A phenylalanine on one of the target's helices is the landmark of this binding site, offering an aromatic surface near a run of strands and loops rich in charged side chains. The target is an ASCH domain-containing protein from unclassified Candidatus Saccharibacteria, possibly one domain of it, and the binder is a 65-residue minibinder. All structures and binding effects here come from computed models of the complex, not from measurement.

Target sequence: MEEIGVESSLVEAIISGEKTVEVRLGKPRFLKIQPGDNIYIREDRYDDSVITYSLHEAAKIHIEQILYFETFDELFSAVNHESIVPKAKSEDEALQICRKFYSKKDEKEYGVVALFFSLV

Starting binder: MSVEEVIRELREEARGDPELERLVERVIENVERVGMTEEEDRLDALKFPVRLAEEGELGIEAPFQ

Predicted starting complex, target first:
Amino acid sequence: MEEIGVESSLVEAIISGEKTVEVRLGKPRFLKIQPGDNIYIREDRYDDSVITYSLHEAAKIHIEQILYFETFDELFSAVNHESIVPKAKSEDEALQICRKFYSKKDEKEYGVVALFFSLV
Amino acid sequence: MSVEEVIRELREEARGDPELERLVERVIENVERVGMTEEEDRLDALKFPVRLAEEGELGIEAPFQ
Repeated sequence: MEEIGVESSLVEAIISGEKTVEVRLGKPRFLKIQPGDNIYIREDRYDDSVITYSLHEAAKIHIEQILYFETFDELFSAVNHESIVPKAKSEDEALQICRKFYSKKDEKEYGVVALFFSLV
Repeated sequence: MSVEEVIRELREEARGDPELERLVERVIENVERVGMTEEEDRLDALKFPVRLAEEGELGIEAPFQ
């Protein structure tokens, strides 16, 4: 069973039902995921960008649908940012959060993927 | 590139910069301690804070892996 690391506040959003979509670069690991797959969510915590804590199997999600986009801009135009990063007050803020972690070079090389899921 | 190779490269990049050396050693220690199973996740956790420090952006929270 595949595992994905997600920051604590976003794990809380998954459990509450606010977050129903995960976004990643279209790397081979994420391209292998298919509708019907179950995935464990590992909860990760950071202090000044350095990981300090992980809780394995913090949640379990079932993949319902997968959409591929060339850029995060296209993804956030097609998918409501509130279902991805509920804390973001706007699409622009959600994009800024993504751009802190995924470089434009990688975005161009791999594209991006939206994983639509339900909590198991 | 393996976790061992990345660690060696990070240490080499930090050589001569005490503040970056402290960051690198803290990152290595924490990644080893938290015990992520996926090698790609460990590599990302090792590289991310050093990349941010080199870009002058250290201190930004990291919501995705």

The landmark is target F101. Each candidate mutates the binder and is compared with the baseline, the best design so far.

## Candidate 1

The M36->E + P63->N mutant is predicted to bind far less avidly than the baseline. No reliable complex emerges. In the baseline, loop residue M36 rests on target R42 and I51, while P63 lies against target L10, I97 and F101 and shares a backbone hydrogen bond with target E7. Both mutations put polar groups where nonpolar ones packed, so either could be responsible.

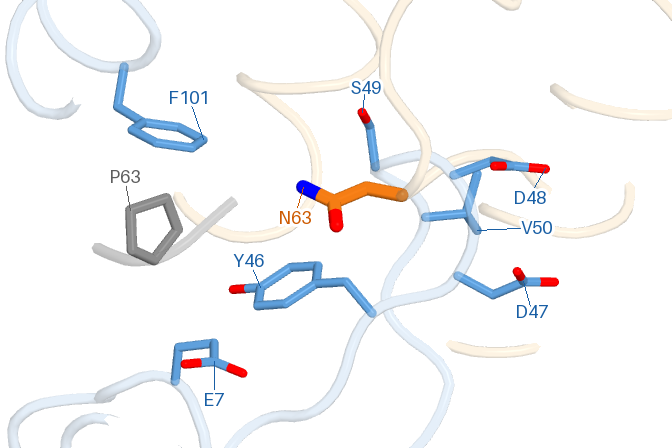
P63->N is overlaid on the baseline pose near target E7, Y46 and F101, with the old side chain gray, the new one orange and target residues blue. Dashes in these pictures mark polar contacts in a single prediction; the text counts only contacts that most of the models share.

## Candidate 2

For F48->A + F64->E, the predicted verdict is destabilizing for binding. F48, in binder helix 3, covers target S49 and F101, whereas alanine keeps no steady contact. Loop residue F64 meets target C98, F101 and Y102. Glutamate there pairs with target R24 and hydrogen-bonds to Y102, but approaches the like-charged E22. Binder helix 2 also loses packing on target V50 and I51. The new polar bonds apparently cannot repay the lost nonpolar contact.

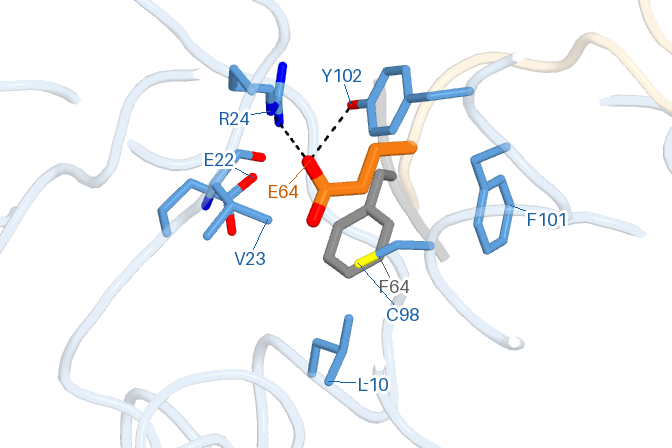
F64->E is shown with target E22, R24, F101 and Y102.

## Candidate 3

Binding is evaluated for P63->I + F64->W, which is predicted to hurt it. The tail rearranges: isoleucine meets target I97 and K100 without proline's backbone bond to E7, and tryptophan takes over much of proline's former surface. Binder A62 and Q65 both leave target Y46. Shape therefore seems to matter here as well as hydrophobicity.

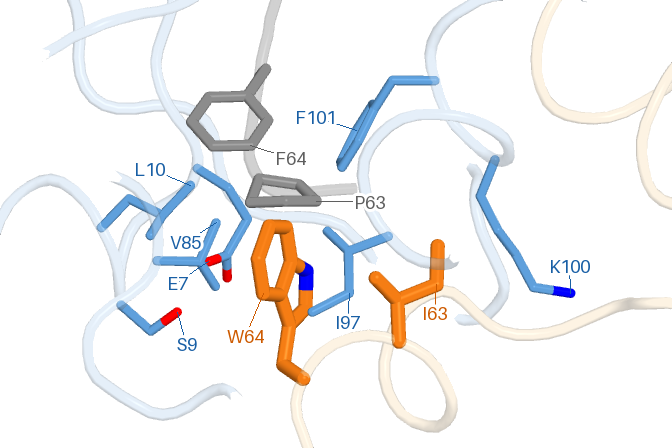
P63->I + F64->W is shown near target L10, I97 and F101, with the old binder overlaid on the new pose.

## Candidate 4

The V31->Y + P49->Y + Q65->D mutant is expected to bind much more weakly than the baseline, and its placement is uncertain. In the baseline, V31 of helix 2 grazes target I51, P49 of helix 3 sits on target S49 and V50, and terminal Q65 leans on target Y46. The tyrosines may crowd the interface, though the added charge could also contribute.

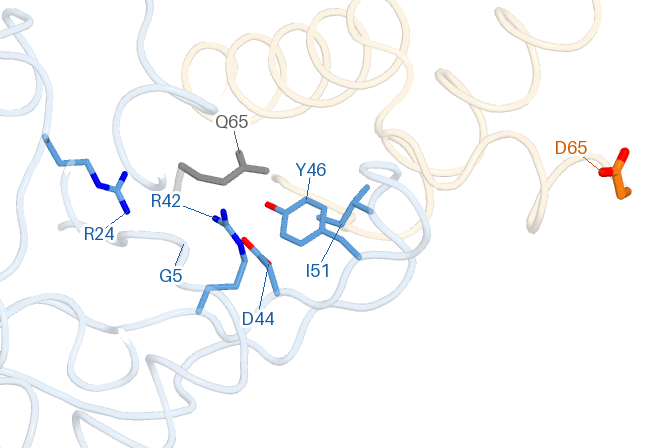
Q65->D is overlaid on the baseline pose near target R24, D44 and Y46.

## Candidate 5

The change R26->E + D41->N + P49->F is computed to be strongly destabilizing for binding, leaving no dependable pose. R26 in helix 2 forms a salt bridge with target D47, which glutamate would repel. D41 in helix 3 pairs with target R29 and R42, and asparagine lacks its charge. Added bulk at binder position 49 is a further suspect.

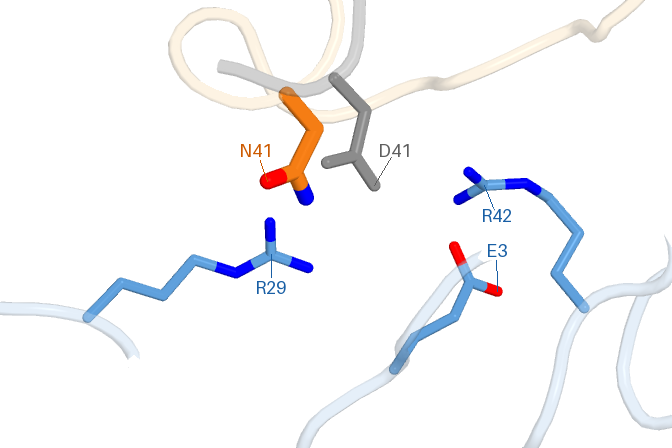
D41->N is overlaid on the baseline pose beside target E3, R29 and R42.

## Candidate 6

Modelling D41->E + P49->I + F64->P indicates that it hurts binding severely. The binder finds no well-defined position. Glutamate keeps the charge that attracts target R29 and R42 but reaches farther, isoleucine alters the fit against target S49 and V50, and proline removes the tail's aromatic ring. Their effects cannot be separated.

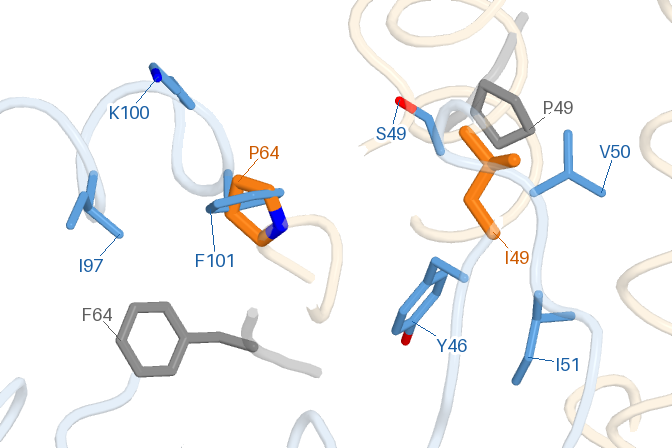
P49->I and F64->P are overlaid on the baseline pose near target S49, V50 and F101.

## Candidate 7

The D41->Q + P49->I mutant is predicted to hold the target far less tightly than the baseline. The pose is unresolved even with binder F64 intact. Losing the charge that faces the target arginines, losing the compact proline on target V50, or both, is evidently enough.

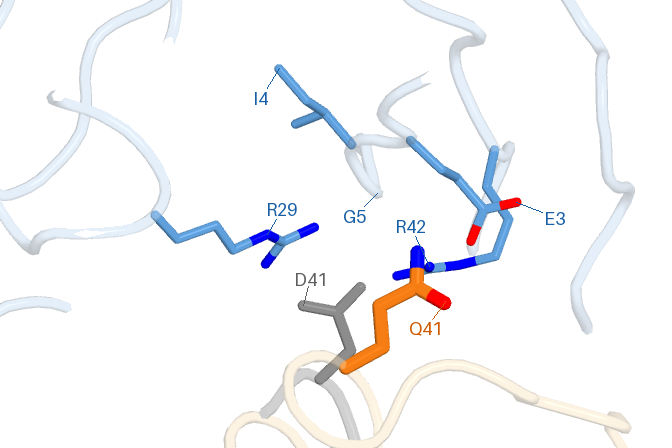
D41->Q is overlaid on the baseline pose near target E3, R29 and R42.

## Candidate 8

With R33->E + L52->I + A62->L, the predicted effect on binding is highly destabilizing, and no trustworthy complex forms. R33 in helix 2 donates a hydrogen bond to the backbone of target T52, which a glutamate side chain cannot do. Loop residue A62 fits against target Y46 and F101, where leucine may be too large. Binder L52, in helix 3, only brushes the target.

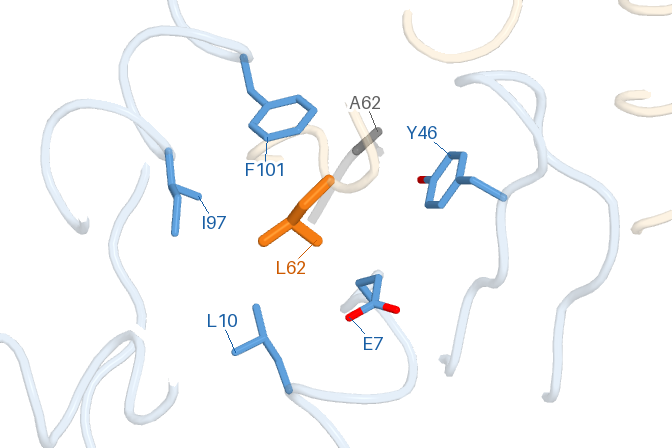
A62->L is overlaid on the baseline pose near target Y46, I97 and F101.

## Candidate 9

Evaluation of V27->Y + D41->E predicts great harm to binding. The model yields no settled arrangement. V27 in helix 2 lies against target V50, perhaps too closely to admit a tyrosine. Alternatively, the longer acid at binder position 41 may fit poorly between target R29 and R42, with target E3 nearby.

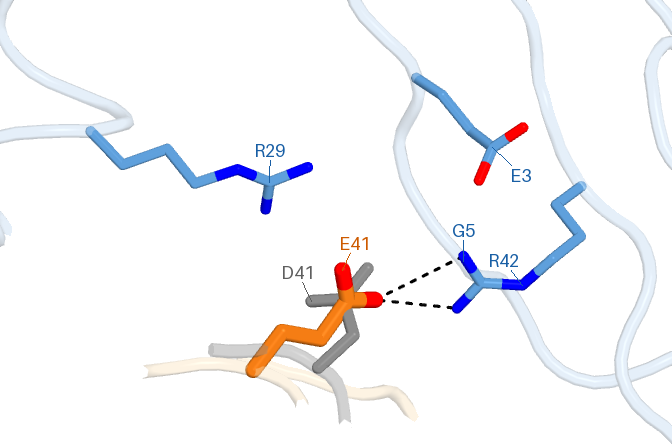
D41->E is shown with target E3, R29 and R42.

## Candidate 10

The E38->D + I60->A + Q65->N mutant is predicted to bind more avidly than the baseline. All three are loop positions, and each side chain shrinks. D38 gains a salt bridge with target R29. A60 gives up packing on target K100 but keeps its backbone bond to target S49. N65 trades contact with target Y46 for backbone hydrogen bonds to target G5 and R24. The new polar links plausibly explain the gain, and this candidate becomes the baseline.

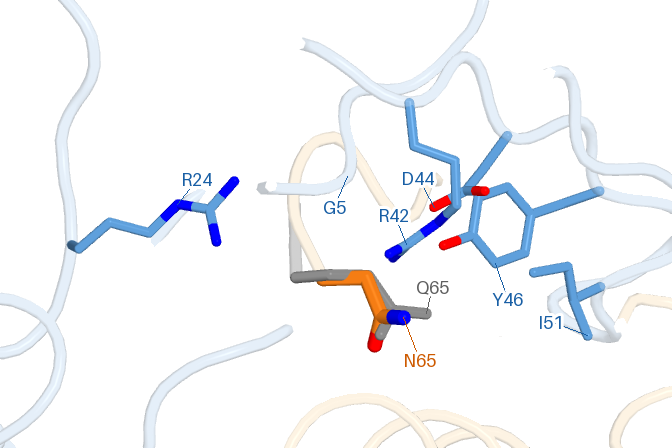
Q65->N is shown with target G5, R24 and Y46.

## Candidate 11

For A45->G + L52->G, the computed verdict is sharply destabilizing for binding, with no credible docking. Both helix 3 residues touch the target only lightly, A45 at I51 and L52 at S49 and K100, so contacts explain little. Glycine favors flexibility and may loosen the helix that presents binder F48 and P49.

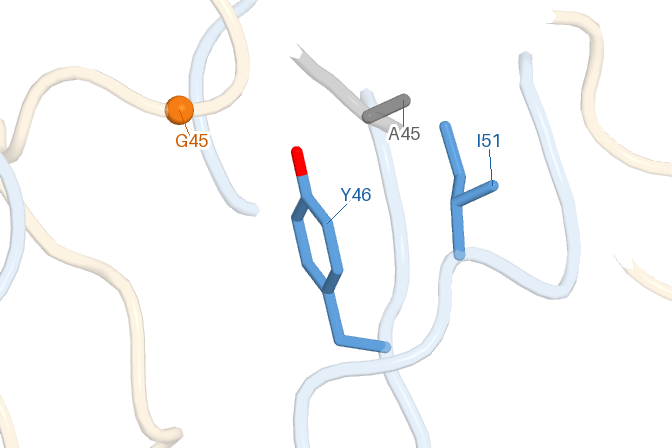
A45->G is overlaid on the baseline pose near target Y46 and I51.

## Candidate 12

Binding is assessed for R26->F + V34->I, which is expected to hurt it greatly. The complex becomes ill-defined. Phenylalanine cannot replace the salt bridge from binder R26 to target D47. V34, in helix 2, nestles against target I51 and Y53, where even one extra carbon might be unwelcome.

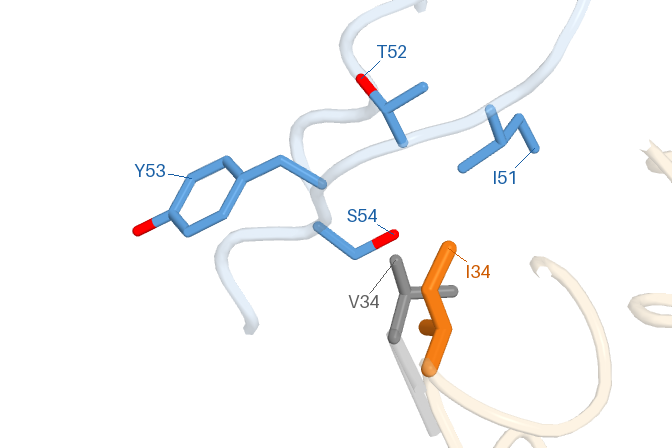
V34->I is shown with target I51, T52, Y53 and S54.

## Candidate 13

The R33->Y + F48->Y mutant is predicted to bind less avidly than the baseline. Y33 merely skims target T52, without arginine's hydrogen bond. Y48 keeps target F101 but loses target S49. Binder N30 also shifts from target I51 to T52, giving up its hydrogen bond, which suggests that helix 2 slips along the target strand.

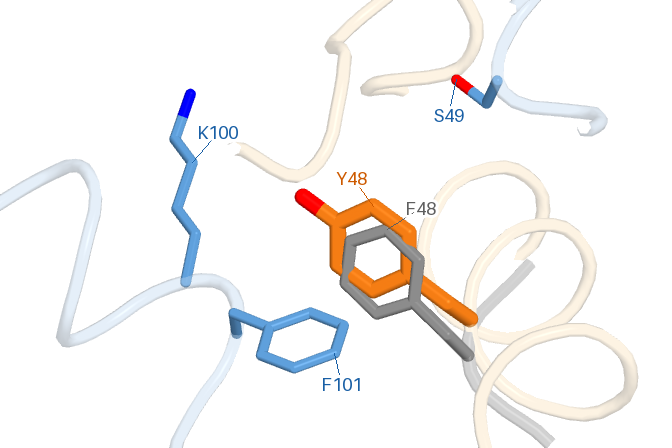
F48->Y is shown with target S49, K100 and F101.

## Candidate 14

The change V31->A + E61->L + A62->E is modelled as severely destabilizing for binding, and the binder's position is unclear. Alanine trims a marginal contact with target I51, and leucine removes loop residue E61's salt bridge to target K87. Glutamate at binder position 62 brings bulk and charge against target Y46 and F101, a plausible but unisolated cause.

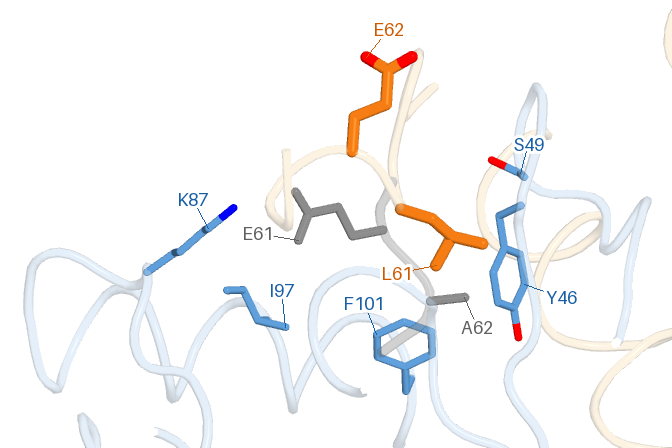
E61->L and A62->E are shown with target Y46, K87 and F101.

## Candidate 15

Testing R33->Y + E57->A in the model shows that it hurts binding. Tyrosine again forfeits the bond to the backbone of target T52, and alanine removes loop residue E57's salt bridge with target K100. Neither offers a replacement, so both losses may count.

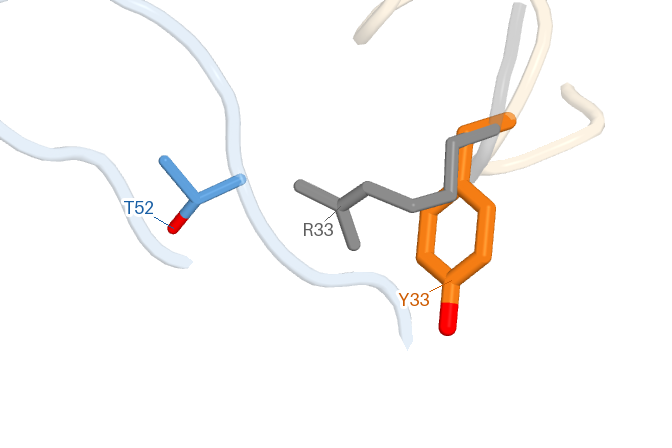
R33->Y is shown beside target T52.

## Candidate 16

The F48->V + N65->L mutant is expected to bind more weakly than the baseline. L65 retains the backbone bonds to target G5 and R24 and adds packing on target Y46 and F101. However, V48 no longer reaches target S49, and binder P49 lifts off target V50. Extra contact at the terminus seems unable to offset a poorer seat for helix 3.

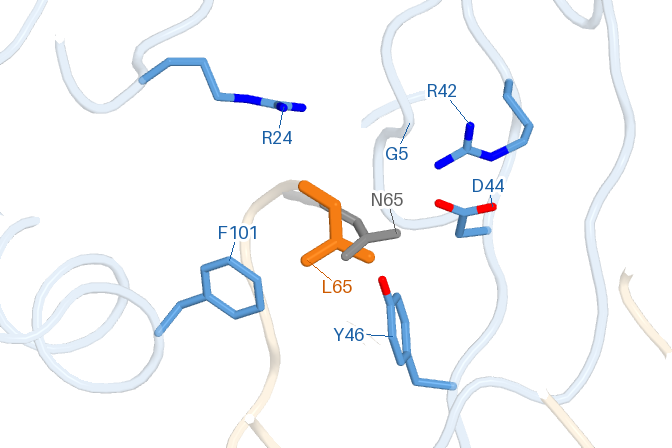
N65->L is shown with target G5, R24, Y46 and F101.

## Candidate 17

For N30->F + P63->F, the predicted verdict is heavily destabilizing for binding. No convincing pose remains. N30 in helix 2 lies on target V50 and I51 and hydrogen-bonds to the latter's backbone, while binder P63 fits against target I97 and F101. Large rings may overfill either position, and phenylalanine cannot supply asparagine's bond.

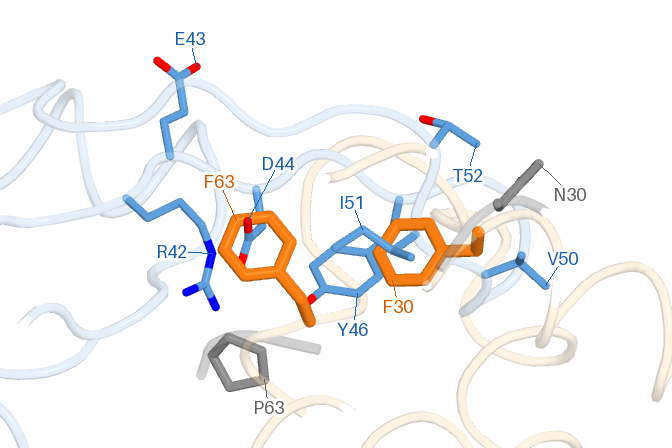
N30->F and P63->F are overlaid on the baseline pose near target Y46, V50 and I51.

## Candidate 18

Binding is evaluated for T37->S + E61->A, which is predicted to help it. Loop position 37 stays in faint contact with target E3. A61 abandons the salt bridge with target K87, instead resting on target K100 and bonding through its backbone to target S49. Binder N65 loses its bond to target R24. A closer-lying loop may outweigh these losses, and both mutations join the baseline.

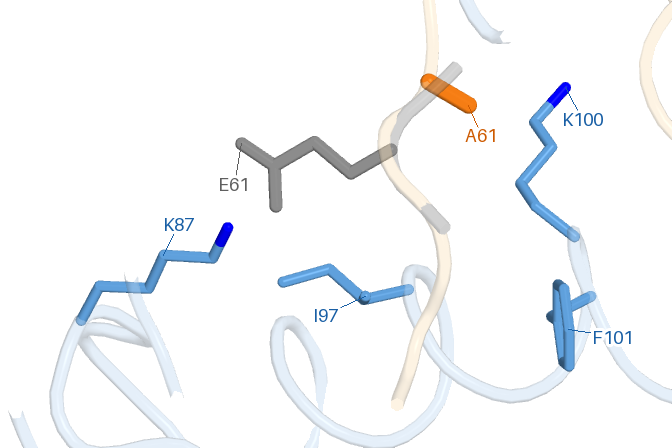
E61->A is shown with target K87, K100 and F101.

## Candidate 19

The V27->A + L43->I mutant is predicted to bind more avidly than the baseline. A27 only grazes target V50, but binder R26 gains packing on target D47, binder N30 on target V50, and binder A61 on target Y46. A smaller residue may let helix 2 settle closer, consistent with the result for tyrosine in candidate 9. Position 43 in helix 3 has no steady target contact in either form, though it could act through the fold. Both mutations are kept.

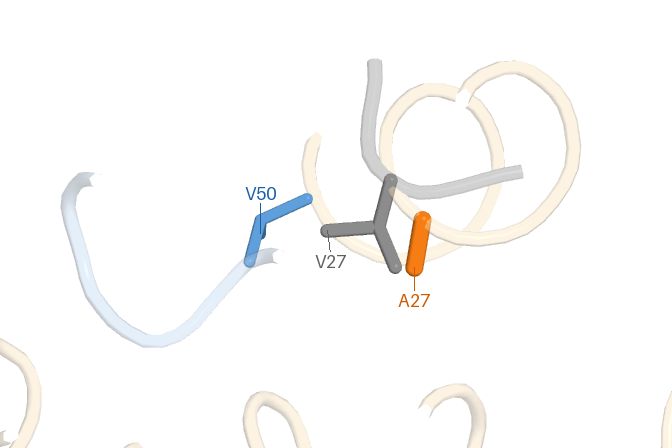
V27->A is shown beside target V50.

## What the target favors

Candidate 19 is the best design overall and is predicted to bind far better than the start, with a confidently modelled interface. It carries V27->A + T37->S + E38->D + L43->I + I60->A + E61->A + Q65->N.

Final binder: MSVEEVIRELREEARGDPELERLVERAIENVERVGMSDEEDRIDALKFPVRLAEEGELGAAAPFN

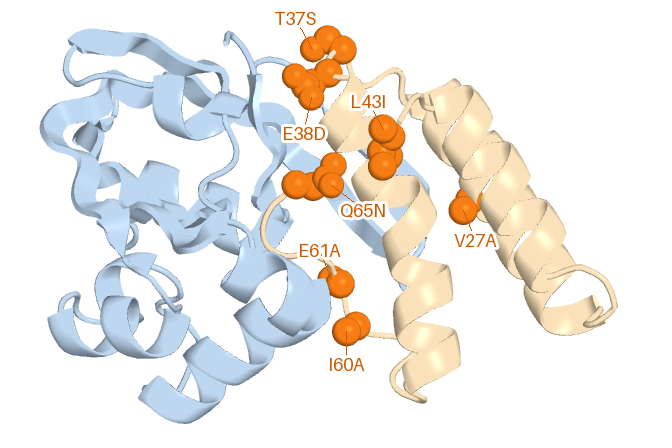
The final complex shows the target in pale blue, the binder in pale orange and the side chains that differ from the start as orange spheres.

Because mutations always came in groups, preferences at single positions remain inferences. The predictions favor closely fitted nonpolar residues around target F101: binder F48, a small A62 and a rigid P63, with F64 filling the neighboring surface by target L10, C98 and Y102. Along target S49 to S54, they favor compact P49 and V34, with N30 and R33 donating hydrogen bonds to the target backbone.

Charge complementarity supports this packing. The favored arrangement sets binder R26 against target D47, short acids at binder positions 38 and 41 against target R29 (and, for D41, R42), and binder E57 against target K100. Small side chains at binder positions 27, 60 and 61 accompany the predicted gains, so not every contact or salt bridge needs preserving.

The predictions disfavor added bulk at binder positions 27, 30, 49, 62 and 63, replacement of either phenylalanine, loss of R26, R33 or D41, and glycines in helix 3.